# Mutating a minibinder against a YopX domain protein

The target is a YopX protein domain-containing protein from Calditrichota, and the sequence shown may be just one domain of it.

Target sequence: MKHTFLYQEGVWKANGIFSDENRQDIEVNGQMDIRHVKNSWIAESFLEMQLKEPVQIMNRYQIDVPETEQPFLSWTALNMALGPTKGHFVVVGDTIFSLFQTSDGQRGSESFRKIDDQHYHNKGFLIENDKVVSCWEIGWKKNNAE

Starting binder, a 91-residue minibinder: DVFEVIRRVMKAFRYRWREFLRVFDENGVSEEDAEEAFLIFWGYYRRFAAAANRWYARGGSGDEEVIEELREIREEMVEEAARIMRRFSRR

Modelled complex:
């Protein structure tokens, strides 16, 4: 399966739902800007929580990508809500899986499932002490997609 | 009001976030050093979030107290962010 999300430079728009441990579903929208540099992919993003006063949470991934193919991609990120995070992307068929941890000891996972070259469906969650503390379902759509 | 103060503090965090990324990129700051600096900045964000959540949990009572707390967090964060950026911007 050829992937486009992360694997191609470009801008993706996000729309979806974020839920916290209090079971409040919050609409989110946002953007991720992906660029490729020598041996790294940089993904800069924000998600805007649609609260009474909208709140943006910024994130920046640095994904280590050697010039040759890799069975998985290691990454680090600076996330305004979660702090420093680190993890791996693993491709399985039509899905990019991520396993990661935060500096506060939370662990999480997410998937980016390819719908087509311009659309991915993202689901994820965080766990701390055997409890789900948040989860999300986000649709990513590539700008300039036809 | 408290919502206005929250909005202004969030704006300060967004501005400093962008400044950190720019300084890190322009000065070739290692991932380890960037993470260390970010942890300090992120500590202020956690304090801000906690203060806002406590105000919200109280049904929005205690406006003057929380406004003062939020302003103090912002002032401390801005000062510390400036010190961090000066450290990494040396030439």
């Amino acid at each position: 399966m050829k992937h486009t999300f992360l694997y191609q430079e470009g801008v993706w728009k996000a729309n979806g739902i974020f839920s916290d441990e209090n079971r409040q579903d919050i609409e989110v929208n946002g953007q991720m800007d992906i660029r490729h540099v020598k041996n790294s992919w940089i993904a800069e993003s924000f998600l805007e929580m649609q609260l009474k006063e909208p709140v943006q949470i910024m994130n920046r991934y640095q994904i280590d990508v050697p010039e040759t193919e890799q069975p998985f991609l290691s990454w680090t990120a600076l996330n305004m809500a979660l702090g420093p995070t680190k993890g791996h992307f693993v491709v399985v068929g039509d899905t990019i899986f991520s396993l990661f941890q935060t500096s506060d000891g939370q662990r999480g996972s997410e998937s980016f499932r390819k719908i087509d070259d311009q659309h991915y469906h993202n689901k994820g969650f965080l766990i701390e002490n055997d409890k789900v503390v948040s989860c999300w379902e986000i649709g990513w759509k590539k700008n300039n997609a036809e | 009001d408290v919502f206005e103060v929250i909005r202004r503090v969030m704006k300060a965090f967004r501005y400093r976030w962008r400044e950190f990324l720019r300084v890190f990129d322009e000065n070739g700051v290692s991932e380890e050093d960037a993470e260390e600096a970010f942890l300090i900045f992120w500590g202020y964000y956690r304090r801000f979030a906690a203060a806002a959540n406590r105000w919200y949990a109280r049904g929005g009572s205690g406006d003057e107290e929380v406004i003062e707390e939020l302003r103090e967090i912002r002032e401390e964060m801005v000062e510390e962010a400036a010190r961090i950026m000066r450290r990494f911007s040396r030439r």

The target's site spans strands and loops, chiefly Leu51 to Arg60 and Thr76 to Pro84, with Asp104 nearby. The binder meets it with helices 1 and 2. All structures and binding outcomes here are computed, not measured. Each design mutates the best design so far, initially the starting binder, and is compared with it.

## F41N

Problem: Binder Phe41, in helix 2, has no steady target contact. Does F41N weaken or strengthen the predicted grip?

Solution: It weakens it, and no reliable pose emerges. Target contacts do not explain this; the ring may support the binder's own fold.

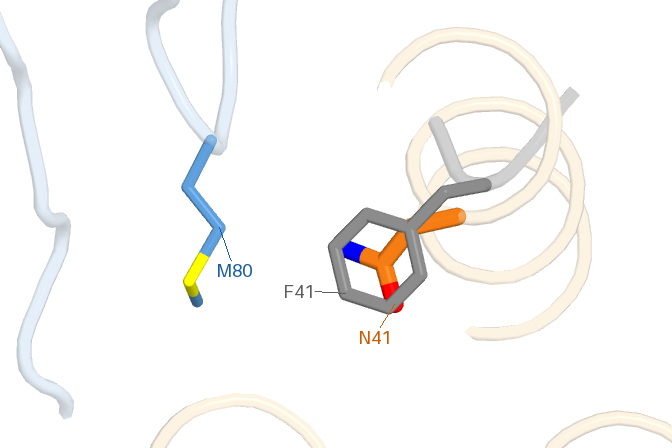
F41N near target Met80, with the old side chain gray, the new one orange and target residues blue. Here and below, any dashes link polar atoms that lie close in one sampled model; the text follows the consensus of the predictions, so the two can differ.

## D25Y

Problem: Binder Asp25, in helix 1, forms a salt bridge with target Arg60 but lies near the like-charged target Glu44. Is D25Y likely to strengthen binding?

Solution: No, predicted binding weakens and the pose becomes uncertain. Losing the bridge probably costs more than relieving the repulsion gains.

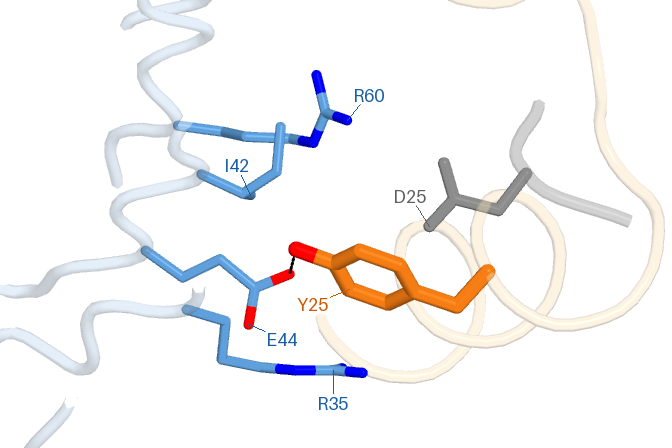
D25Y with target Arg35, Ile42, Glu44 and Arg60.

## D25Y/R46Y

Problem: Binder Asp25 pairs with target Arg60, and binder Arg46, in helix 2, with target Asp104. Would you keep D25Y/R46Y or drop it?

Solution: Drop it; predicted binding suffers, with no dependable pose. Neither tyrosine can form a salt bridge, but D25Y already hurts alone, so R46Y's share is unclear.

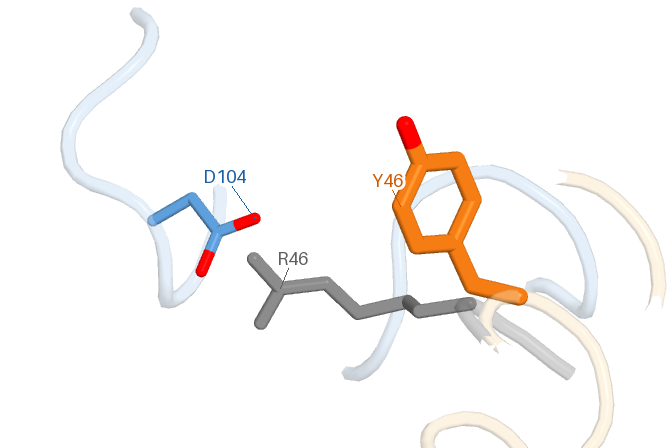
R46Y, overlaid on the earlier pose, with target Asp104.

## E31L

Problem: Binder Glu31, in helix 2, touches and hydrogen-bonds to target Gln62, close to the like-charged target Asp64. Is E31L predicted to strengthen or weaken binding?

Solution: Neither; predicted binding stays about the same, and the mutation is not kept. Leucine rests against target Thr76 instead. New packing and reduced repulsion may offset the lost hydrogen bond.

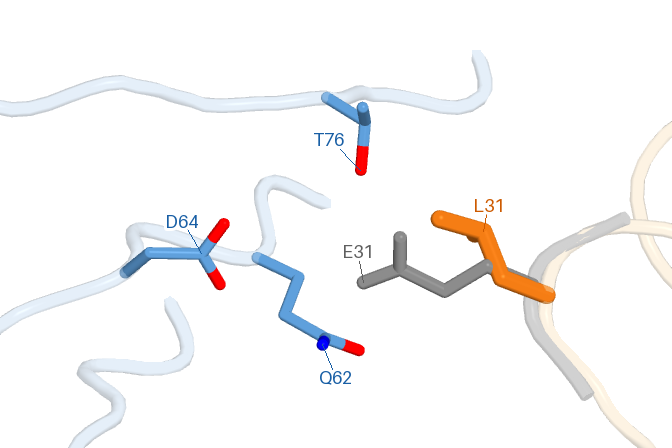
E31L with target Gln62, Asp64 and Thr76.

## E35K/L39G

Problem: Binder Glu35 and Leu39, in helix 2, both lie against target Pro84. How would E35K/L39G change the interaction?

Solution: It is predicted to weaken it, leaving the pose unresolved. Lysine reverses a charge, while glycine removes a side chain and tends to destabilize helices. Either could be responsible.

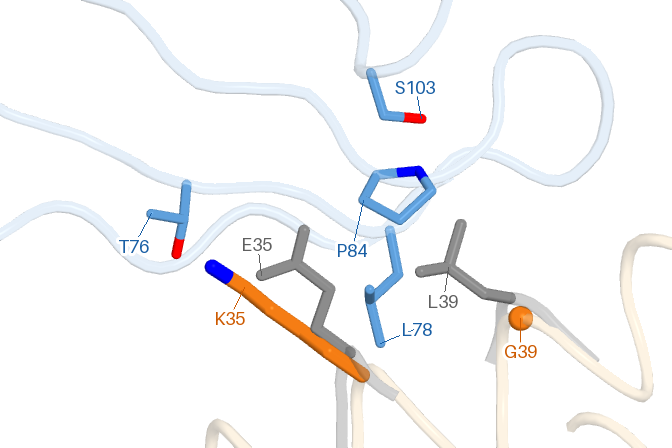
E35K/L39G with target Thr76, Leu78, Pro84 and Ser103.

## R7Y

Problem: Binder Arg7, in helix 1, only grazes target Glu53. Does R7Y loosen or tighten the modelled grip?

Solution: It loosens it, and the binder has no clear placement. So faint a contact explains little, though a positive charge may suit the acidic neighbor.

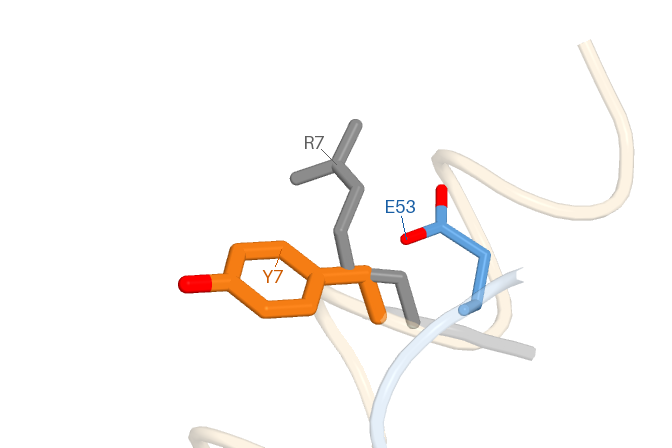
R7Y with target Glu53.

## Y45R

Problem: Binder Tyr45, in helix 2, rests on target Met80. Is Y45R likely to strengthen binding?

Solution: No, it probably weakens it, and the model settles on no pose. Methionine packs well against aromatic rings, so a charged, flexible arginine is plausibly a poorer partner.

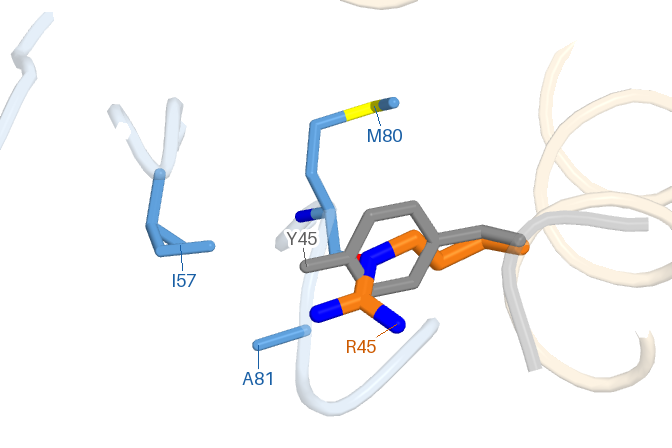
Y45R with target Ile57, Met80 and Ala81.

## E35D

Problem: Binder Glu35 leans on target Pro84. Would you keep the E35D variant or drop it?

Solution: Drop it; predicted binding suffers and the pose is in doubt. The charge is unchanged, so aspartate's shorter reach or lower helix preference may be the cause.

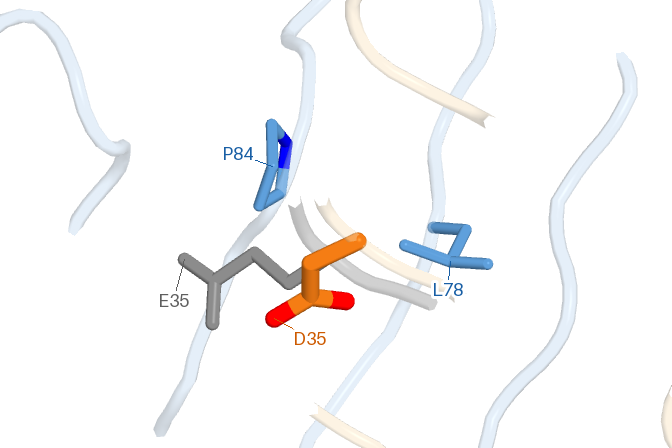
E35D with target Leu78 and Pro84.

## R46Y

Problem: Binder Arg46 forms a salt bridge with target Asp104. Is R46Y alone predicted to strengthen or weaken binding?

Solution: It is predicted to weaken it, with no trustworthy pose. Binder Asp25 is intact this time, which suggests that the bridge to target Asp104 matters in its own right.

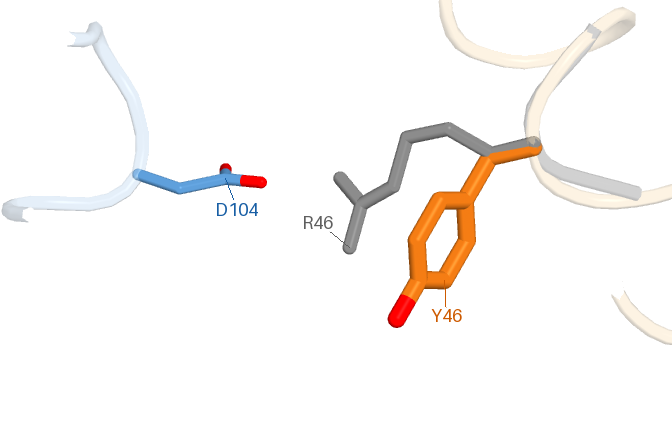
R46Y, overlaid on the earlier pose, with target Asp104.

## L21K/F41H

Problem: Binder Leu21, in helix 1, packs against target Arg60, while binder Phe41 makes no lasting target contact. How would L21K/F41H change the interaction?

Solution: It would be expected to weaken it, and no firm pose appears. Lysine may repel target Arg60, and histidine may disturb the binder's fold; the two effects cannot be separated.

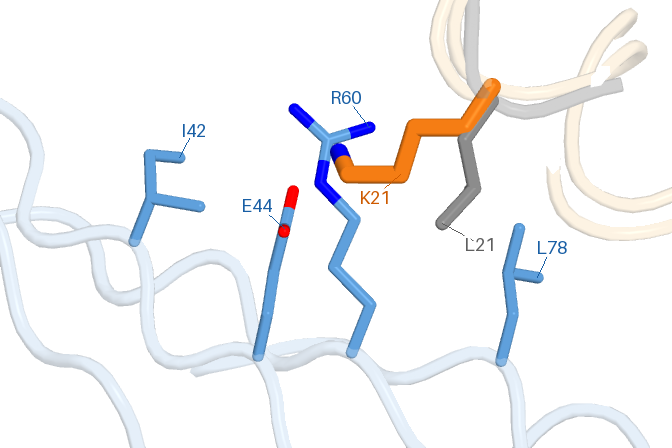
L21K, overlaid on the earlier pose, with target Ile42, Glu44, Arg60 and Leu78.

## L21M/L39A

Problem: Binder Leu21 touches target Arg60, and binder Leu39 touches target Pro84. Does L21M/L39A weaken or strengthen the predicted grip?

Solution: It strengthens it greatly, making this the best design so far. Binder Met21 reaches target Leu78 as well as Arg60, and binder Ala39 still meets target Pro84.

Neighbors shift too. Binder Arg14 gains target Met80. Binder Trp17 gains target Arg60 and trades packing on target Leu78 for a hydrogen bond to its backbone, while binder Trp42 loses its bond to the target Met80 backbone. Flexible methionine and small alanine may let the helices settle more snugly, but neither can be credited alone.

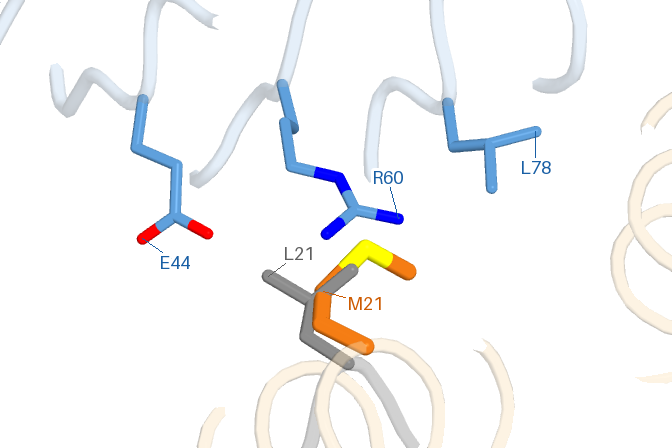
L21M with target Glu44, Arg60 and Leu78.

## R14V

Problem: Binder Arg14, in helix 1, now lies against target Gln56, Met58 and Met80. Is R14V likely to strengthen binding?

Solution: Yes, likely, and it joins L21M/L39A in the best design so far. Valine gives up target Gln56 but keeps both methionines, and binder Trp17 gains contact with target Glu44. A compact, nonpolar side chain probably suits these greasy neighbors better than a long, charged one.

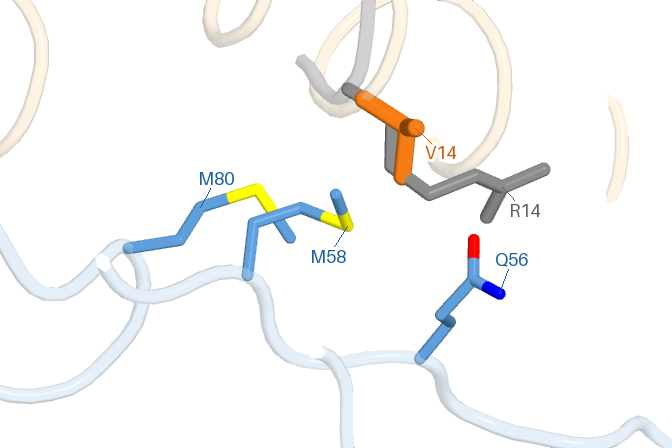
R14V with target Gln56, Met58 and Met80.

## V14L/Y45M

Problem: Binder Val14 touches target Met58 and Met80, and binder Tyr45 covers target Met80 and Ala81. Would you keep V14L/Y45M or drop it?

Solution: Drop it; predicted binding suffers badly, with no reliable pose. Both replacements are nonpolar, so shape may be the issue, through leucine's added bulk or the loss of tyrosine's flat ring.

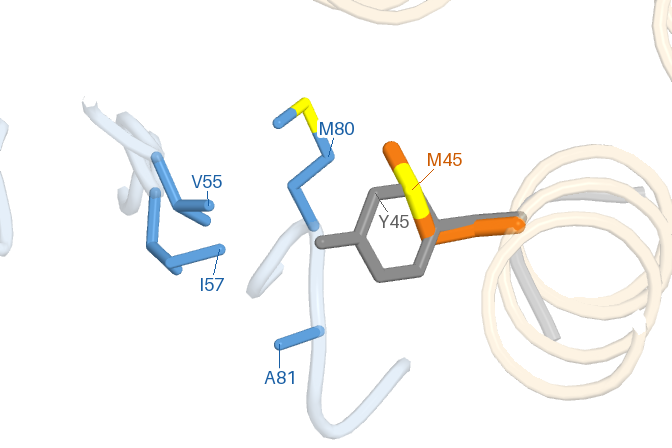
Y45M, overlaid on the earlier pose, with target Val55, Ile57, Met80 and Ala81.

## M10V/D25M

Problem: In helix 1, binder Met10 sits on target Val55, and binder Asp25 pairs with target Arg60. Is M10V/D25M predicted to strengthen or weaken binding?

Solution: It is predicted to weaken it greatly, and the pose becomes uncertain. The salt bridge is removed, as with D25Y, but valine's shorter reach could also contribute.

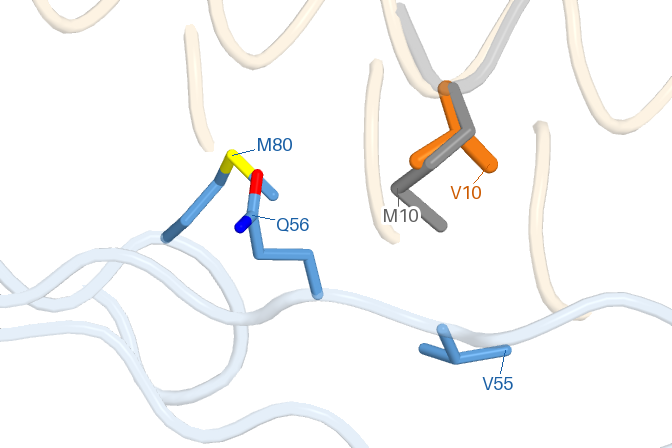
M10V, overlaid on the earlier pose, with target Val55, Gln56 and Met80.

## E35W/R46Y

Problem: Binder Glu35 contacts target Pro84, and binder Arg46 bridges to target Asp104. How would E35W/R46Y change the interaction?

Solution: It would weaken it sharply in the prediction, leaving no clear placement. R46Y already hurts alone in the starting binder, so whether bulky tryptophan adds to the damage is unknown.

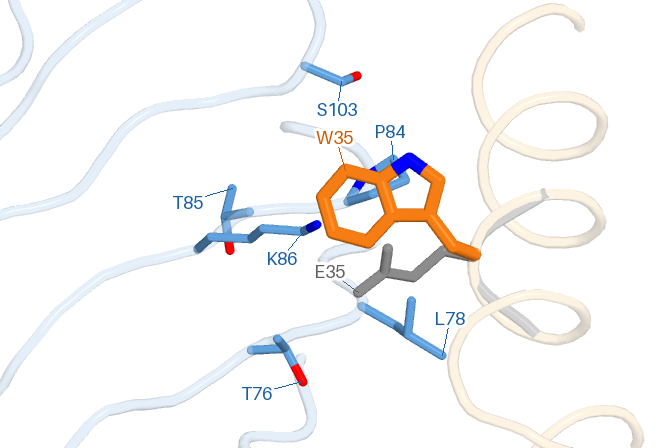
E35W, overlaid on the earlier pose, with target Thr76, Leu78, Pro84, Thr85, Lys86 and Ser103.

## F3R/R18M

Problem: In helix 1, binder Phe3 lies along target Lys52 and Glu53, and binder Arg18 touches target Met58. Does F3R/R18M loosen or tighten the modelled grip?

Solution: It loosens it considerably, and no dependable pose remains. The first mutation swaps a ring for a positive charge beside target Lys52, and the second strips a charge from the binder. Either might be at fault.

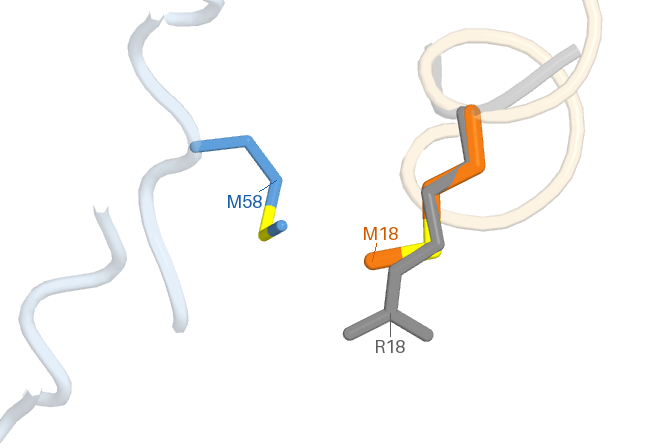
R18M, overlaid on the earlier pose, with target Met58.

## W42R

Problem: Binder Trp42, in helix 2, hydrogen-bonds to the backbone of target Ala81 and packs against target Leu82, Gly83, Pro84 and Asp104. Is W42R likely to strengthen binding?

Solution: No, predicted binding is far weaker and the pose is unresolved. Although target Asp104 is nearby, a long, charged side chain probably fits poorly against this largely nonpolar loop.

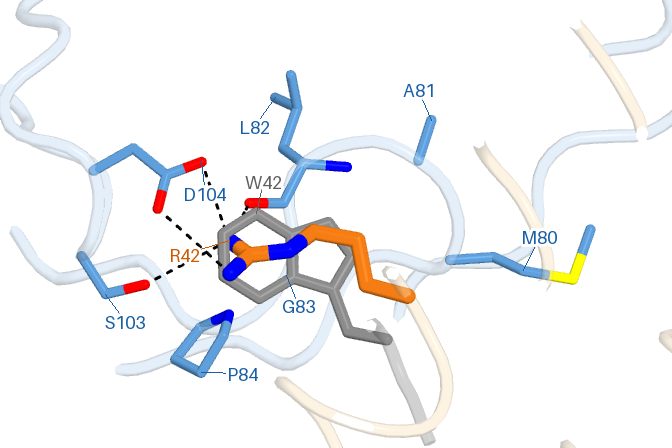
W42R with target Met80 through Pro84, Ser103 and Asp104.

## V14Y/A39I

Problem: Binder Val14 contacts target Met58 and Met80, while binder Ala39 now just brushes target Pro84. Would you keep V14Y/A39I or drop it?

Solution: Drop it; predicted binding suffers greatly. Binder Ile39 packs against target Pro84, but binder Tyr14 keeps only target Met58, and binder Trp17 loses target Glu44. Extra bulk at either position may keep the helices from seating well.

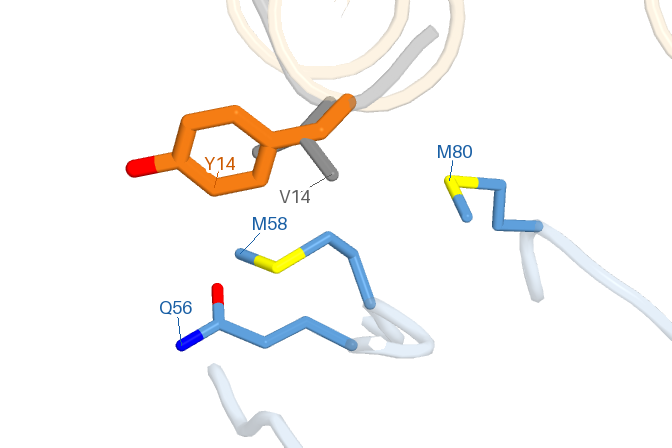
V14Y with target Gln56, Met58 and Met80.

## W17Y/W42S

Problem: Binder Trp17, in helix 1, touches target Glu44, Met58, Asn59, Arg60 and Met80 and hydrogen-bonds to the target Leu78 backbone. Binder Trp42 covers target Leu82 to Pro84 and Asp104 and bonds to the target Ala81 backbone. Is W17Y/W42S predicted to strengthen or weaken binding?

Solution: It is predicted to strengthen it, and both mutations are kept. Binder Tyr17 still packs against target Met58, Asn59 and Met80, and hydrogen-bonds to the backbones of both target Arg60 and Leu78. Binder Ser42 only skims the loop.

Binder Arg7, Met10 and Phe13 gain contact with target Glu53, Gln56 and Met80, respectively, while binder Val14 loses target Met80. Tyrosine's hydroxyl may anchor helix 1 while serine makes room, though neither is tested alone. Here, at least, position 42 does not need tryptophan.

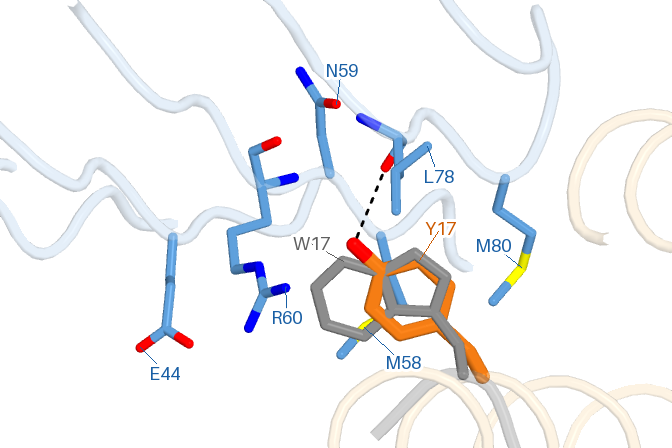
W17Y with target Glu44, Met58, Asn59, Arg60, Leu78 and Met80.

## What this target wants

The best design overall carries R14V/W17Y/L21M/L39A/W42S. It is predicted to bind far better than the starting binder, with a confidently modelled interface.

Final sequence: DVFEVIRRVMKAFVYRYREFMRVFDENGVSEEDAEEAFAIFSGYYRRFAAAANRWYARGGSGDEEVIEELREIREEMVEEAARIMRRFSRR

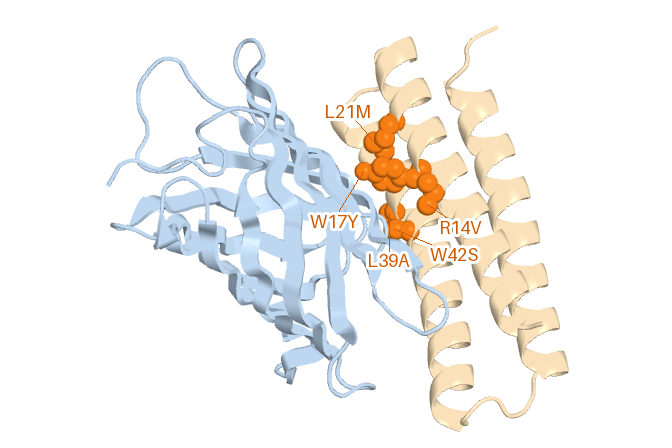
The final complex, with the target pale blue, the binder pale orange and side chains that differ from the start as orange spheres.

The predictions favor aromatic and nonpolar side chains around target Met58, Leu78 and Met80. Binder Phe13, Tyr17, Phe38 and Tyr45 surround target Met80, and both tyrosines also hydrogen-bond to the target backbone. Flexible binder Met21 spans target Arg60 and Leu78. Further along, binder Phe3 and Met10 cover target Lys52, Glu53, Val55 and Gln56.

They also favor complementary charges around this patch: binder Asp25 with target Arg60, binder Arg46 with target Asp104, and binder Arg7 with target Glu53. Compact side chains appear to suit binder positions 14, 39 and 42, although only Val14 is tested alone, and it has no steady target contact in the final model.

The predictions argue against breaking those charge pairs, placing arginine at binder position 42 or 45, shortening binder Glu35, or putting a polar residue in place of binder Phe41. Less certainly, they also discourage added bulk at binder positions 14 and 39.